The target was a bacterial SLH domain-containing protein.

Target sequence: MINTLYAAEIGHLAEHGVVSGYGDGTFGPSRMAARQHFAKMIILALGYQPAPTGACGFTDVVKYPVDPNDPYYPAGYVAACAAAGIAEGKTPAVFGPYDPITRAHLITMVARAAGLSDPPQGYRPPFGYFSPDHYPWATRAAYAGLLDRLVDMGPGFDFWAPATRAEVSLLLSQLLNR

Starting minibinder sequence: MRKLKKLYGVYRPSKDEILKESEDLEDVIEYIKDNLEVLDFDVDDFKPSDKDYKGNSQPFFTKDGVYYIESAYEVID

Structure prediction before any mutation:
């Protein structure tokens, strides 16, 4: 019942082949998304091509074994995200592929993928300063309306909490609709 | 403030499919042994992360492709 949050957006991504949706009875909408799973989702949502797995420079991202049904996962998608400027490693060699994506990182990566510009001078987002690296992107995303449908967006929004698969789906659906 | 529940699971990236979830790792290991023919990894050797708010994954081959055994979290507000 509570698992219907953002159901329309989950369906939108499923129609585009980005997620499985509810077709087999389980989507895991409240489950946290790993950073490497998110990398696949956003590359698919953008319609970008994954890179060759050997192009991935992060030592903590698995480049083998290679699944013939998904030969670019995870390293090809991670490499494509990095090449597109959507995601950065935690260091030049460390990606953190199994870490949950935080809401701050999710918003930043979606805002980068959308190519968002600074809002007009004087714009104030619905939240206070929280990070030199993420606040500018969250502000751009808020101005662009990408955050409008997050049900708990406001002054108390916890940017450092893990994002859920449902929240990832919401923001990627908003990205697709641009 | 978000509340989290630790879960274990089996993930199929090619289909974006969560095949099994449980708060008990042994349920997930039993599922893998009963339903998947693992070729390259003893799933009893999976060491879930013990760090707060961190997960981990271990890929393994089957005749049908690659799956991941995972330690992850669910938001339960």
């Amino acid at each position: 019942m509570i698992n219907t949050l953002y159901a329309a957006e989950i369906g939108h991504l499923a129609e585009h082949g980005v997620v499985s949706g509810y077709g087999d009875g389980t989507f895991g909408p409240s489950r946290m998304a790993a950073r490497q799973h998110f990398a696949k989702m956003i590359i698919l949502a953008l319609g970008y091509q994954p890179a060759p797995t050997g192009a991935c420079g992060f030592t903590d991202v698995v480049k083998y074994p290679v699944d013939p049904n998904d030969p670019y996962y995870p390293a090809g998608y991670v490499a494509a995200c990095a090449a597109a400027g959507i995601a950065e490693g935690k260091t030049p060699a460390v990606f953190g592929p199994y870490d949950p994506i935080t809401r701050a990182h999710l918003i930043t990566m979606v805002a980068r993928a959308a190519g968002l510009s600074d809002p007009p001078q004087g714009y104030r987002p619905p939240f206070g300063y929280f990070s030199p690296d993420h606040y500018p992107w969250a502000t751009r995303a808020a101005y662009a309306g990408l955050l409008d449908r997050l049900v708990d967006m406001g002054p108390g929004f916890d940017f450092w909490a893990p994002a859920t698969r449902a929240e990832v789906s919401l923001l990627l659906s908003q990205l697709l609709n641009r | 403030m978000r509340k989290l529940k630790k879960l274990y699971g089996v993930y199929r990236p090619s289909k974006d499919e969560i095949l099994k979830e449980s708060e008990d790792l042994e349920d997930v290991i039993e599922y893998i042994k009963d339903n998947l023919e693992v070729l390259d990894f003893d799933v009893d050797d999976f060491k879930p992360s013990d760090k707060d708010y961190k997960g981990n994954s271990q890929p393994f081959f089957t005749k049908d492709g690659v799956y991941y055994i995972e330690s992850a979290y669910e938001v339960i507000d």

All structures and binding outcomes described here came from computation, and none was measured in an experiment.

Design 1 made the edit E17D in the binder's second strand, where the glutamate lay close to the like-charged target residue D24. Predicted binding was much weaker, and the starting design stayed the current lead. The complex could not be modelled with confidence, so no contacts explained why shortening the acid cost so much.

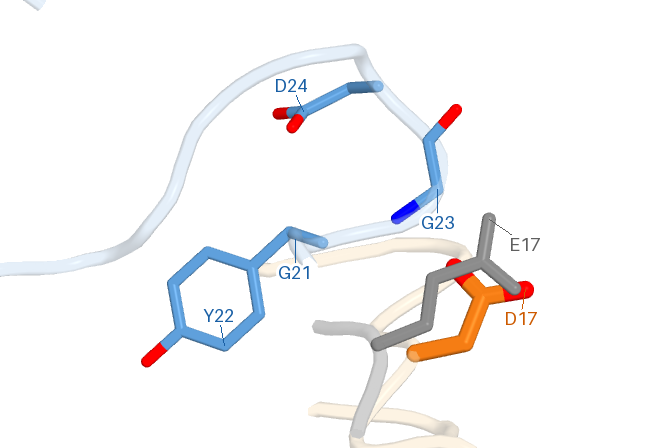
E17D near target G21, Y22, G23 and D24, with the old side chain in gray, the new one in orange and the target's residues in blue. Here and below, any dashes link polar atoms that lie close in one sampled model; some don't hold up in repeat predictions, and the text doesn't count them.

Design 2 tried R2K. This loop arginine packed against target A161 and R103, despite sharing the latter's charge, hydrogen-bonded to the backbone of P162 and formed a salt bridge with E167. The predicted effect was negative. Lysine kept A161 and paired with target D152, but lost P162 and E167. Arginine's broad guanidinium group was probably better able to engage both at once.

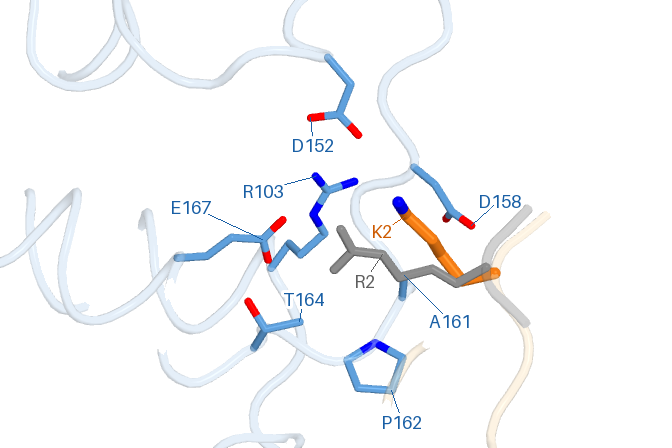
R2K with target R103, D152, A161, P162 and E167.

Design 3 introduced G55M at a binder loop glycine that only grazed target Y98. It ranked better and became the current lead. The methionine packed against target M32, A34 and P100, suggesting that a flexible, nonpolar side chain could cover a hydrophobic patch that glycine had left bare.

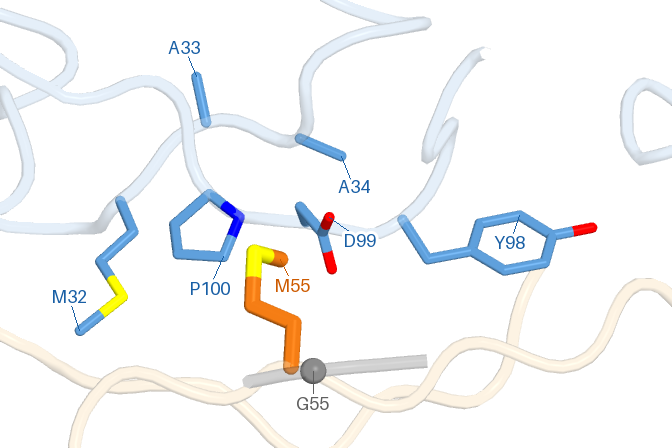
G55M among target M32, A34, Y98 and P100.

Design 4 combined L4W and K54Y. In the current lead, the first strand's L4 rested on target M32, while the loop residue K54 hardly reached target D99. Predicted binding was stronger, and both edits were carried forward. The tryptophan spanned target M32, P162 and T164, the tyrosine packed on target Y98, and binder M55 gained a backbone hydrogen bond to Y98. Both rings plausibly buried more surface, though this design could not divide the credit.

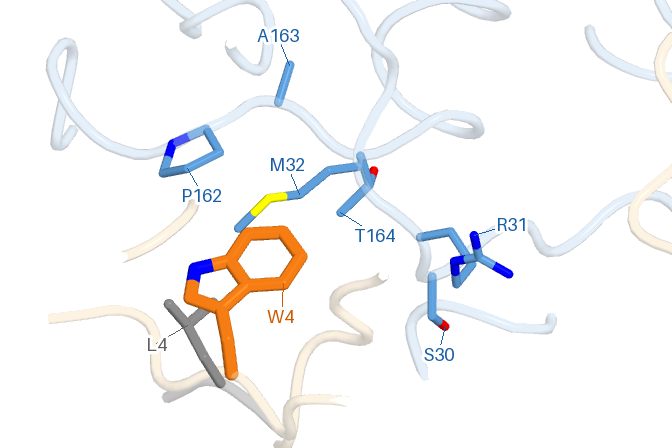
L4W with target M32, P162 and T164.

Design 5 made E70Y in the binder's fourth strand, replacing a glutamate that formed a salt bridge with target R31. The edit was predicted to weaken binding sharply and was dropped. No reliable bound arrangement emerged. Losing the charge pair was a likely cause, although the ring's bulk may also have mattered.

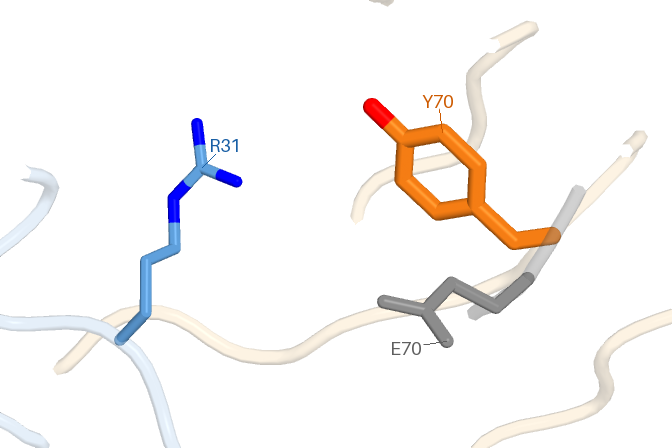
E70Y beside target R31.

Design 6 paired Y53T with E74Q. Binder Y53 packed on target M32, and binder E74 on target S30. The pair ranked worse than the current lead. Glutamine still touched S30, but threonine made no lasting contact, and neighbouring Y54 and M55 lost interactions with target Y98. This pointed toward the missing ring at position 53, without isolating it.

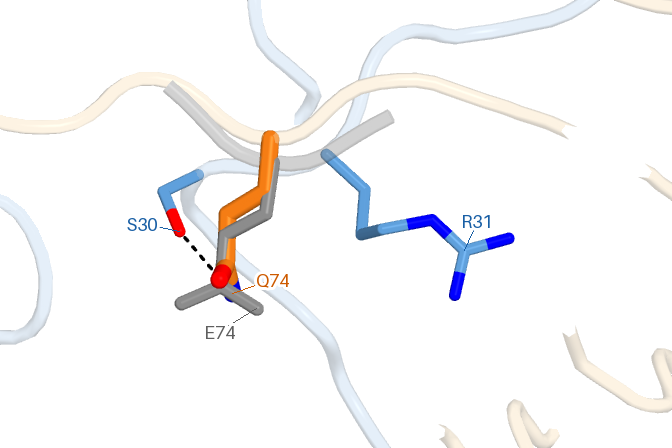
E74Q with target S30 and R31.

Design 7 tried M55V. The methionine packed on target A34 and Y98 and shared a backbone hydrogen bond with Y98. Predicted binding became far weaker. Valine touched only target M32, and more distant contacts with target T26, P65 and D67 were lost too. A short side chain branched near the backbone probably suited this loop poorly.

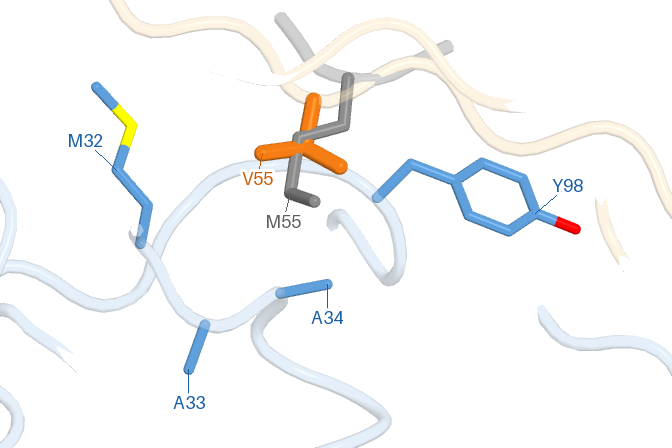
M55V among target M32, A33, A34 and Y98.

Design 8 made M1K and M55I together. Binder M1 brushed target D158, and M55 held the same A34 and Y98 contacts as before. The predicted effect was negative, so neither edit was kept. The lysine found no steady partner. Isoleucine preserved the backbone bond to Y98 and packed on target M32, A34 and P100, but no longer on Y98. Its branched shape may have fitted less well than methionine, though M1K could have contributed.

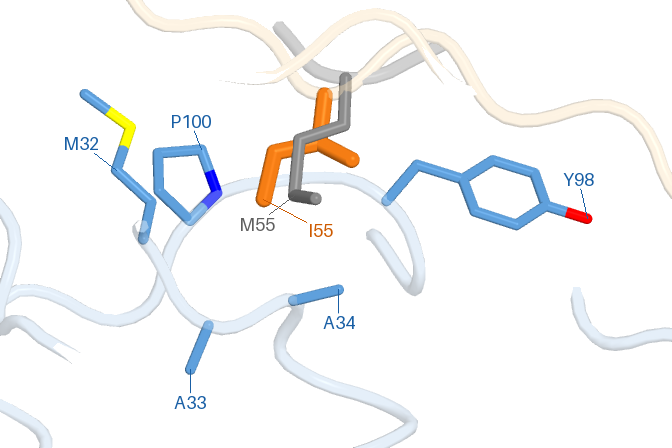
M55I among target M32, A34, Y98 and P100.

Design 9 combined R2Y and E17M. Binder R2 engaged target A161, P162 and E167 next to R103, while binder E17 packed on target T26 close to D24. Together the edits were predicted to weaken binding. The tyrosine packed on target I2, T164 and E167 and hydrogen-bonded to R103 and E167, and the methionine retained T26. Although both like-charge pairings were gone, so were the E167 salt bridge and the P162 hydrogen bond, which may have mattered more. Neither edit could be blamed alone.

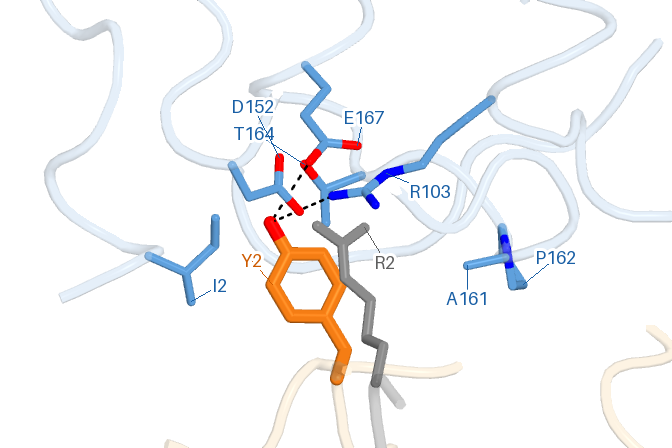
R2Y with target I2, R103, P162, T164 and E167.

Design 10 revisited E17D on the current lead, where the glutamate now lay against target T26 as well as near D24. It ranked far worse. Aspartate only skimmed target S20 through G23, and binder I18 traded its backbone hydrogen bond with T26 for one with G23, also losing R31. The shorter side chain appeared to let this strand slip out of position.

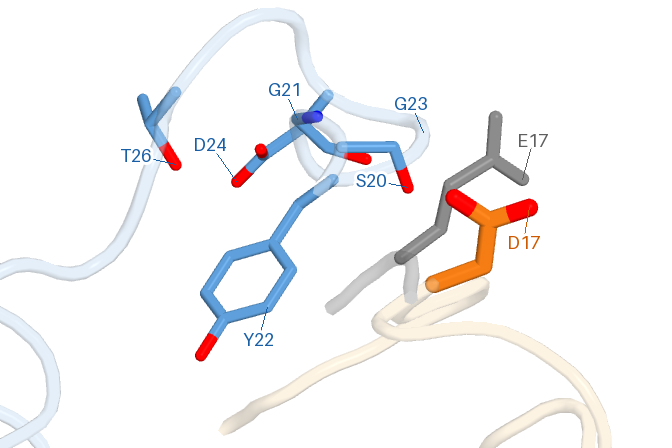
E17D with target S20 through D24 and T26.

Design 11 carried M1W and E17Y, changing the binder methionine that grazed target D158 and the glutamate that packed on T26. Predicted binding was much weaker. Tryptophan also made little contact with D158, while tyrosine settled on target G23 instead of T26, and contacts with target K40, N69 and T164 disappeared. A bulky ring at 17 may have displaced the binder, though its effect was not separated from M1W.

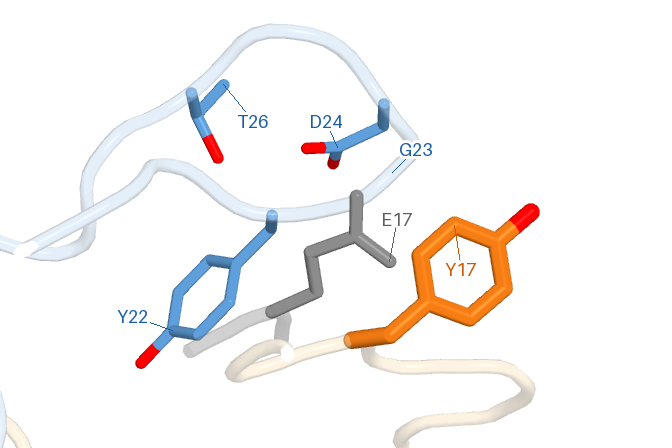
E17Y near target Y22, G23, D24 and T26.

Design 12 reversed a charge with E74R, at a binder strand position that packed on target S30. Predicted binding was essentially unchanged, and the current lead was retained. Arginine kept S30 and added packing on target R31, suggesting that charge mattered little here.

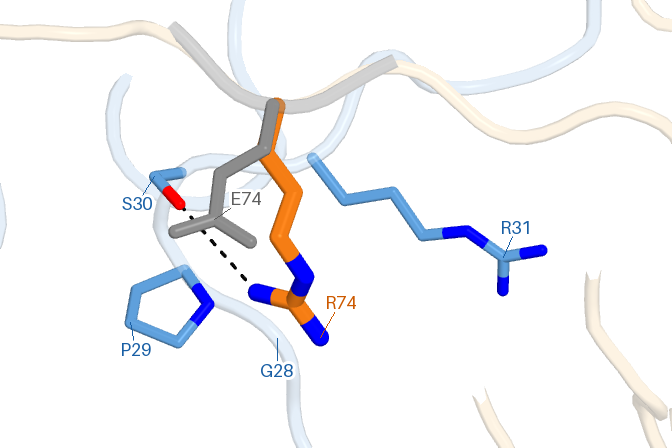
E74R beside target S30 and R31.

Design 13 made Y68N in the fourth strand, where the binder's tyrosine packed against target Y73. The predicted effect was positive, and this became the current lead. Asparagine had no consistent target contact. Elsewhere, binder K51 gained a salt bridge with target D99, and binder Y53 and M55 both packed on target P100. Removing the ring may have allowed that loop to sit closer, so any benefit seemed indirect.

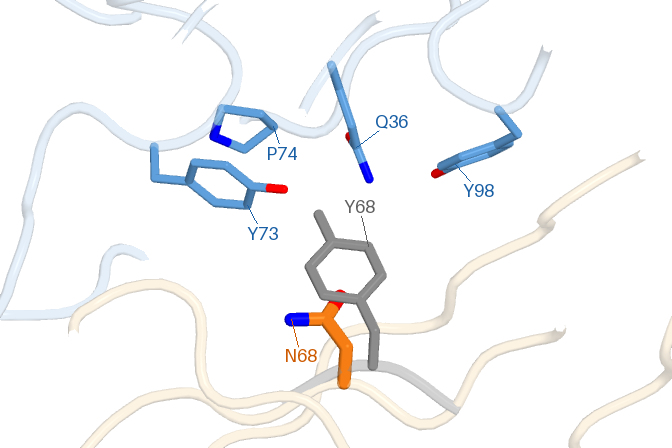
Y68N near target Q36, Y73, P74 and Y98.

Design 14 tried P13L. This binder loop proline packed on target Y73 and accepted a backbone hydrogen bond from target K40. The edit was predicted to weaken binding greatly. Leucine still touched Y73, but the K40 bond vanished, along with packing on target H37, T26 and Y98. Proline's rigidity had probably held the loop in a useful shape.

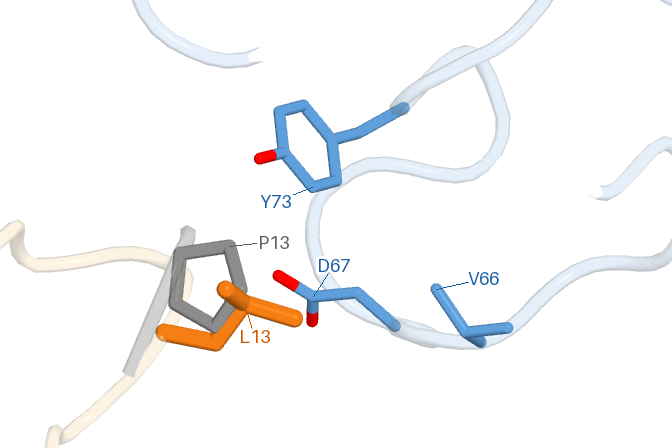
P13L with target V66, D67 and Y73.

Design 15 made P13E, replacing the same proline and its contacts with target K40 and Y73. It ranked much worse than the current lead. Glutamate kept Y73 and hydrogen-bonded to target Q36, but the K40 bond shifted to binder S14, and packing on target V19, H37 and N69 was lost. With both a polar and a nonpolar replacement rearranging the contacts, backbone shape was the likelier explanation.

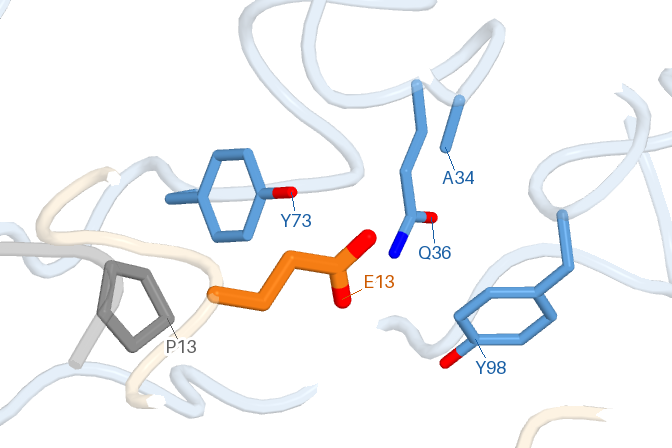
P13E with target A34, Q36, Y73 and Y98.

Design 16 removed a hydroxyl with Y73F. The binder's Y73 packed on target M32 and shared a backbone hydrogen bond with it. The design ranked about level with the current lead and was not adopted. Phenylalanine preserved both interactions, so the hydroxyl appeared dispensable.

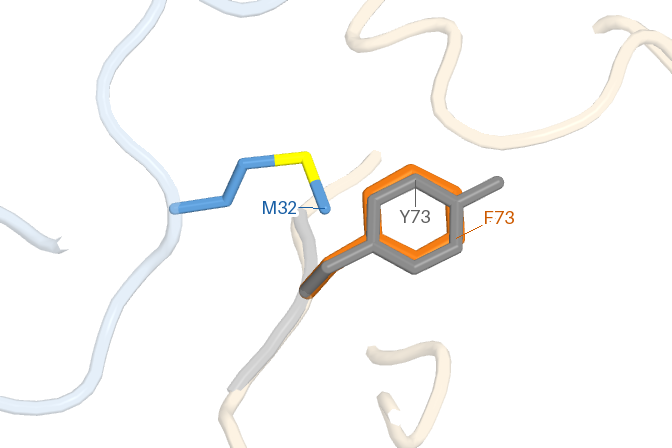
Y73F beside target M32.

Design 17 made Y53D, where the binder's tyrosine now lay across target M32 and P100. Predicted binding was weaker. Aspartate scarcely reached either residue, and binder K51 and S57 lost their bonds to target D99 and Y98. Like the earlier threonine, a small polar residue seemed a poor match for this hydrophobic surface.

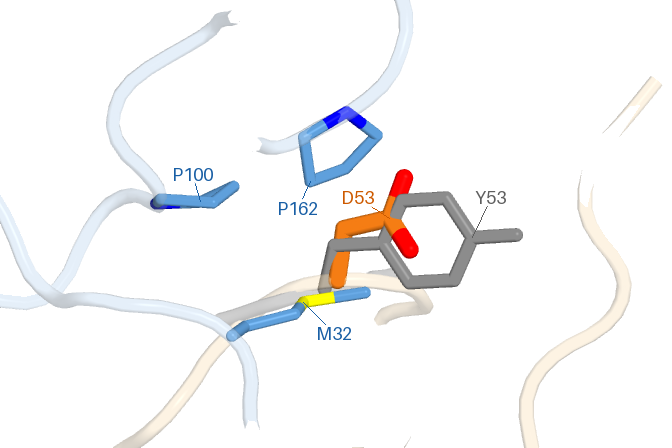
Y53D with target M32, P100 and P162.

Design 18 tested W4L, undoing the tryptophan that packed on target M32, P162 and T164 while keeping Y54. The predicted effect was negative. Leucine reached only M32, and contacts with target T26, Y98 and D99 were lost elsewhere. This supported a contribution from the large indole ring itself, although the value of K54Y alone remained untested.

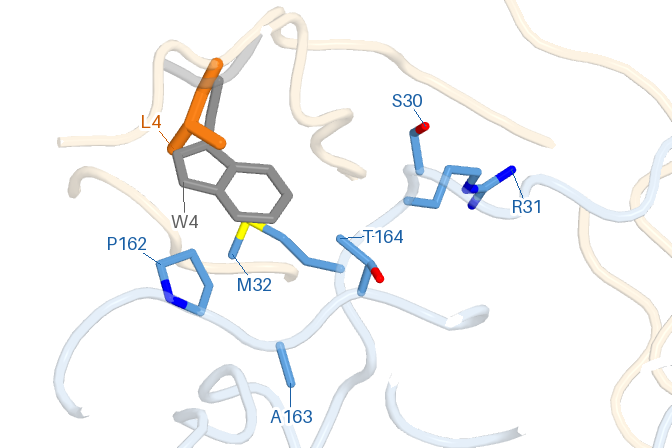
W4L with target M32, P162 and T164.

Design 13 was the best overall, carrying L4W, K54Y, G55M and Y68N. Its interface was modelled with confidence, and its predicted binding was far stronger than that of the starting design.

Final sequence: MRKWKKLYGVYRPSKDEILKESEDLEDVIEYIKDNLEVLDFDVDDFKPSDKDYYMNSQPFFTKDGVYNIESAYEVID

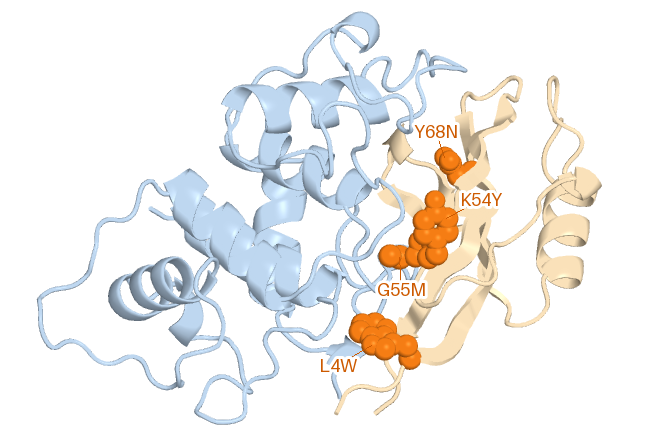
The final complex, with the target in pale blue, the binder in pale orange and side chains that differ from the start as orange spheres.

For this target, the predictions favored broad hydrophobic coverage around its M32, A34, Y98, P100 and P162. On the binder, that meant tryptophan at 4, tyrosine at 53 and a long, unbranched methionine at 55, with Y54 resting on target Y98. Either tyrosine or phenylalanine served at binder 73, whose backbone paired with target M32, and position 74 tolerated either charge. Size did not help everywhere, since asparagine ranked better than tyrosine at binder 68.

The predictions also favored keeping binder R2 for target E167 and P162, E70 for target R31, P13 by target K40 and Y73, and E17 against target T26. Binder D16 and E21 held salt bridges to target R165 and R31 but were never varied. The choices to avoid, as modelled, were replacing P13, a shorter acid at 17, tyrosine at 70, lysine at 2, leucine at 4, aspartate at 53 and valine at 55. Tyrosine at 17, threonine at 53 and isoleucine at 55 also looked unfavorable, though each was tried only alongside another edit.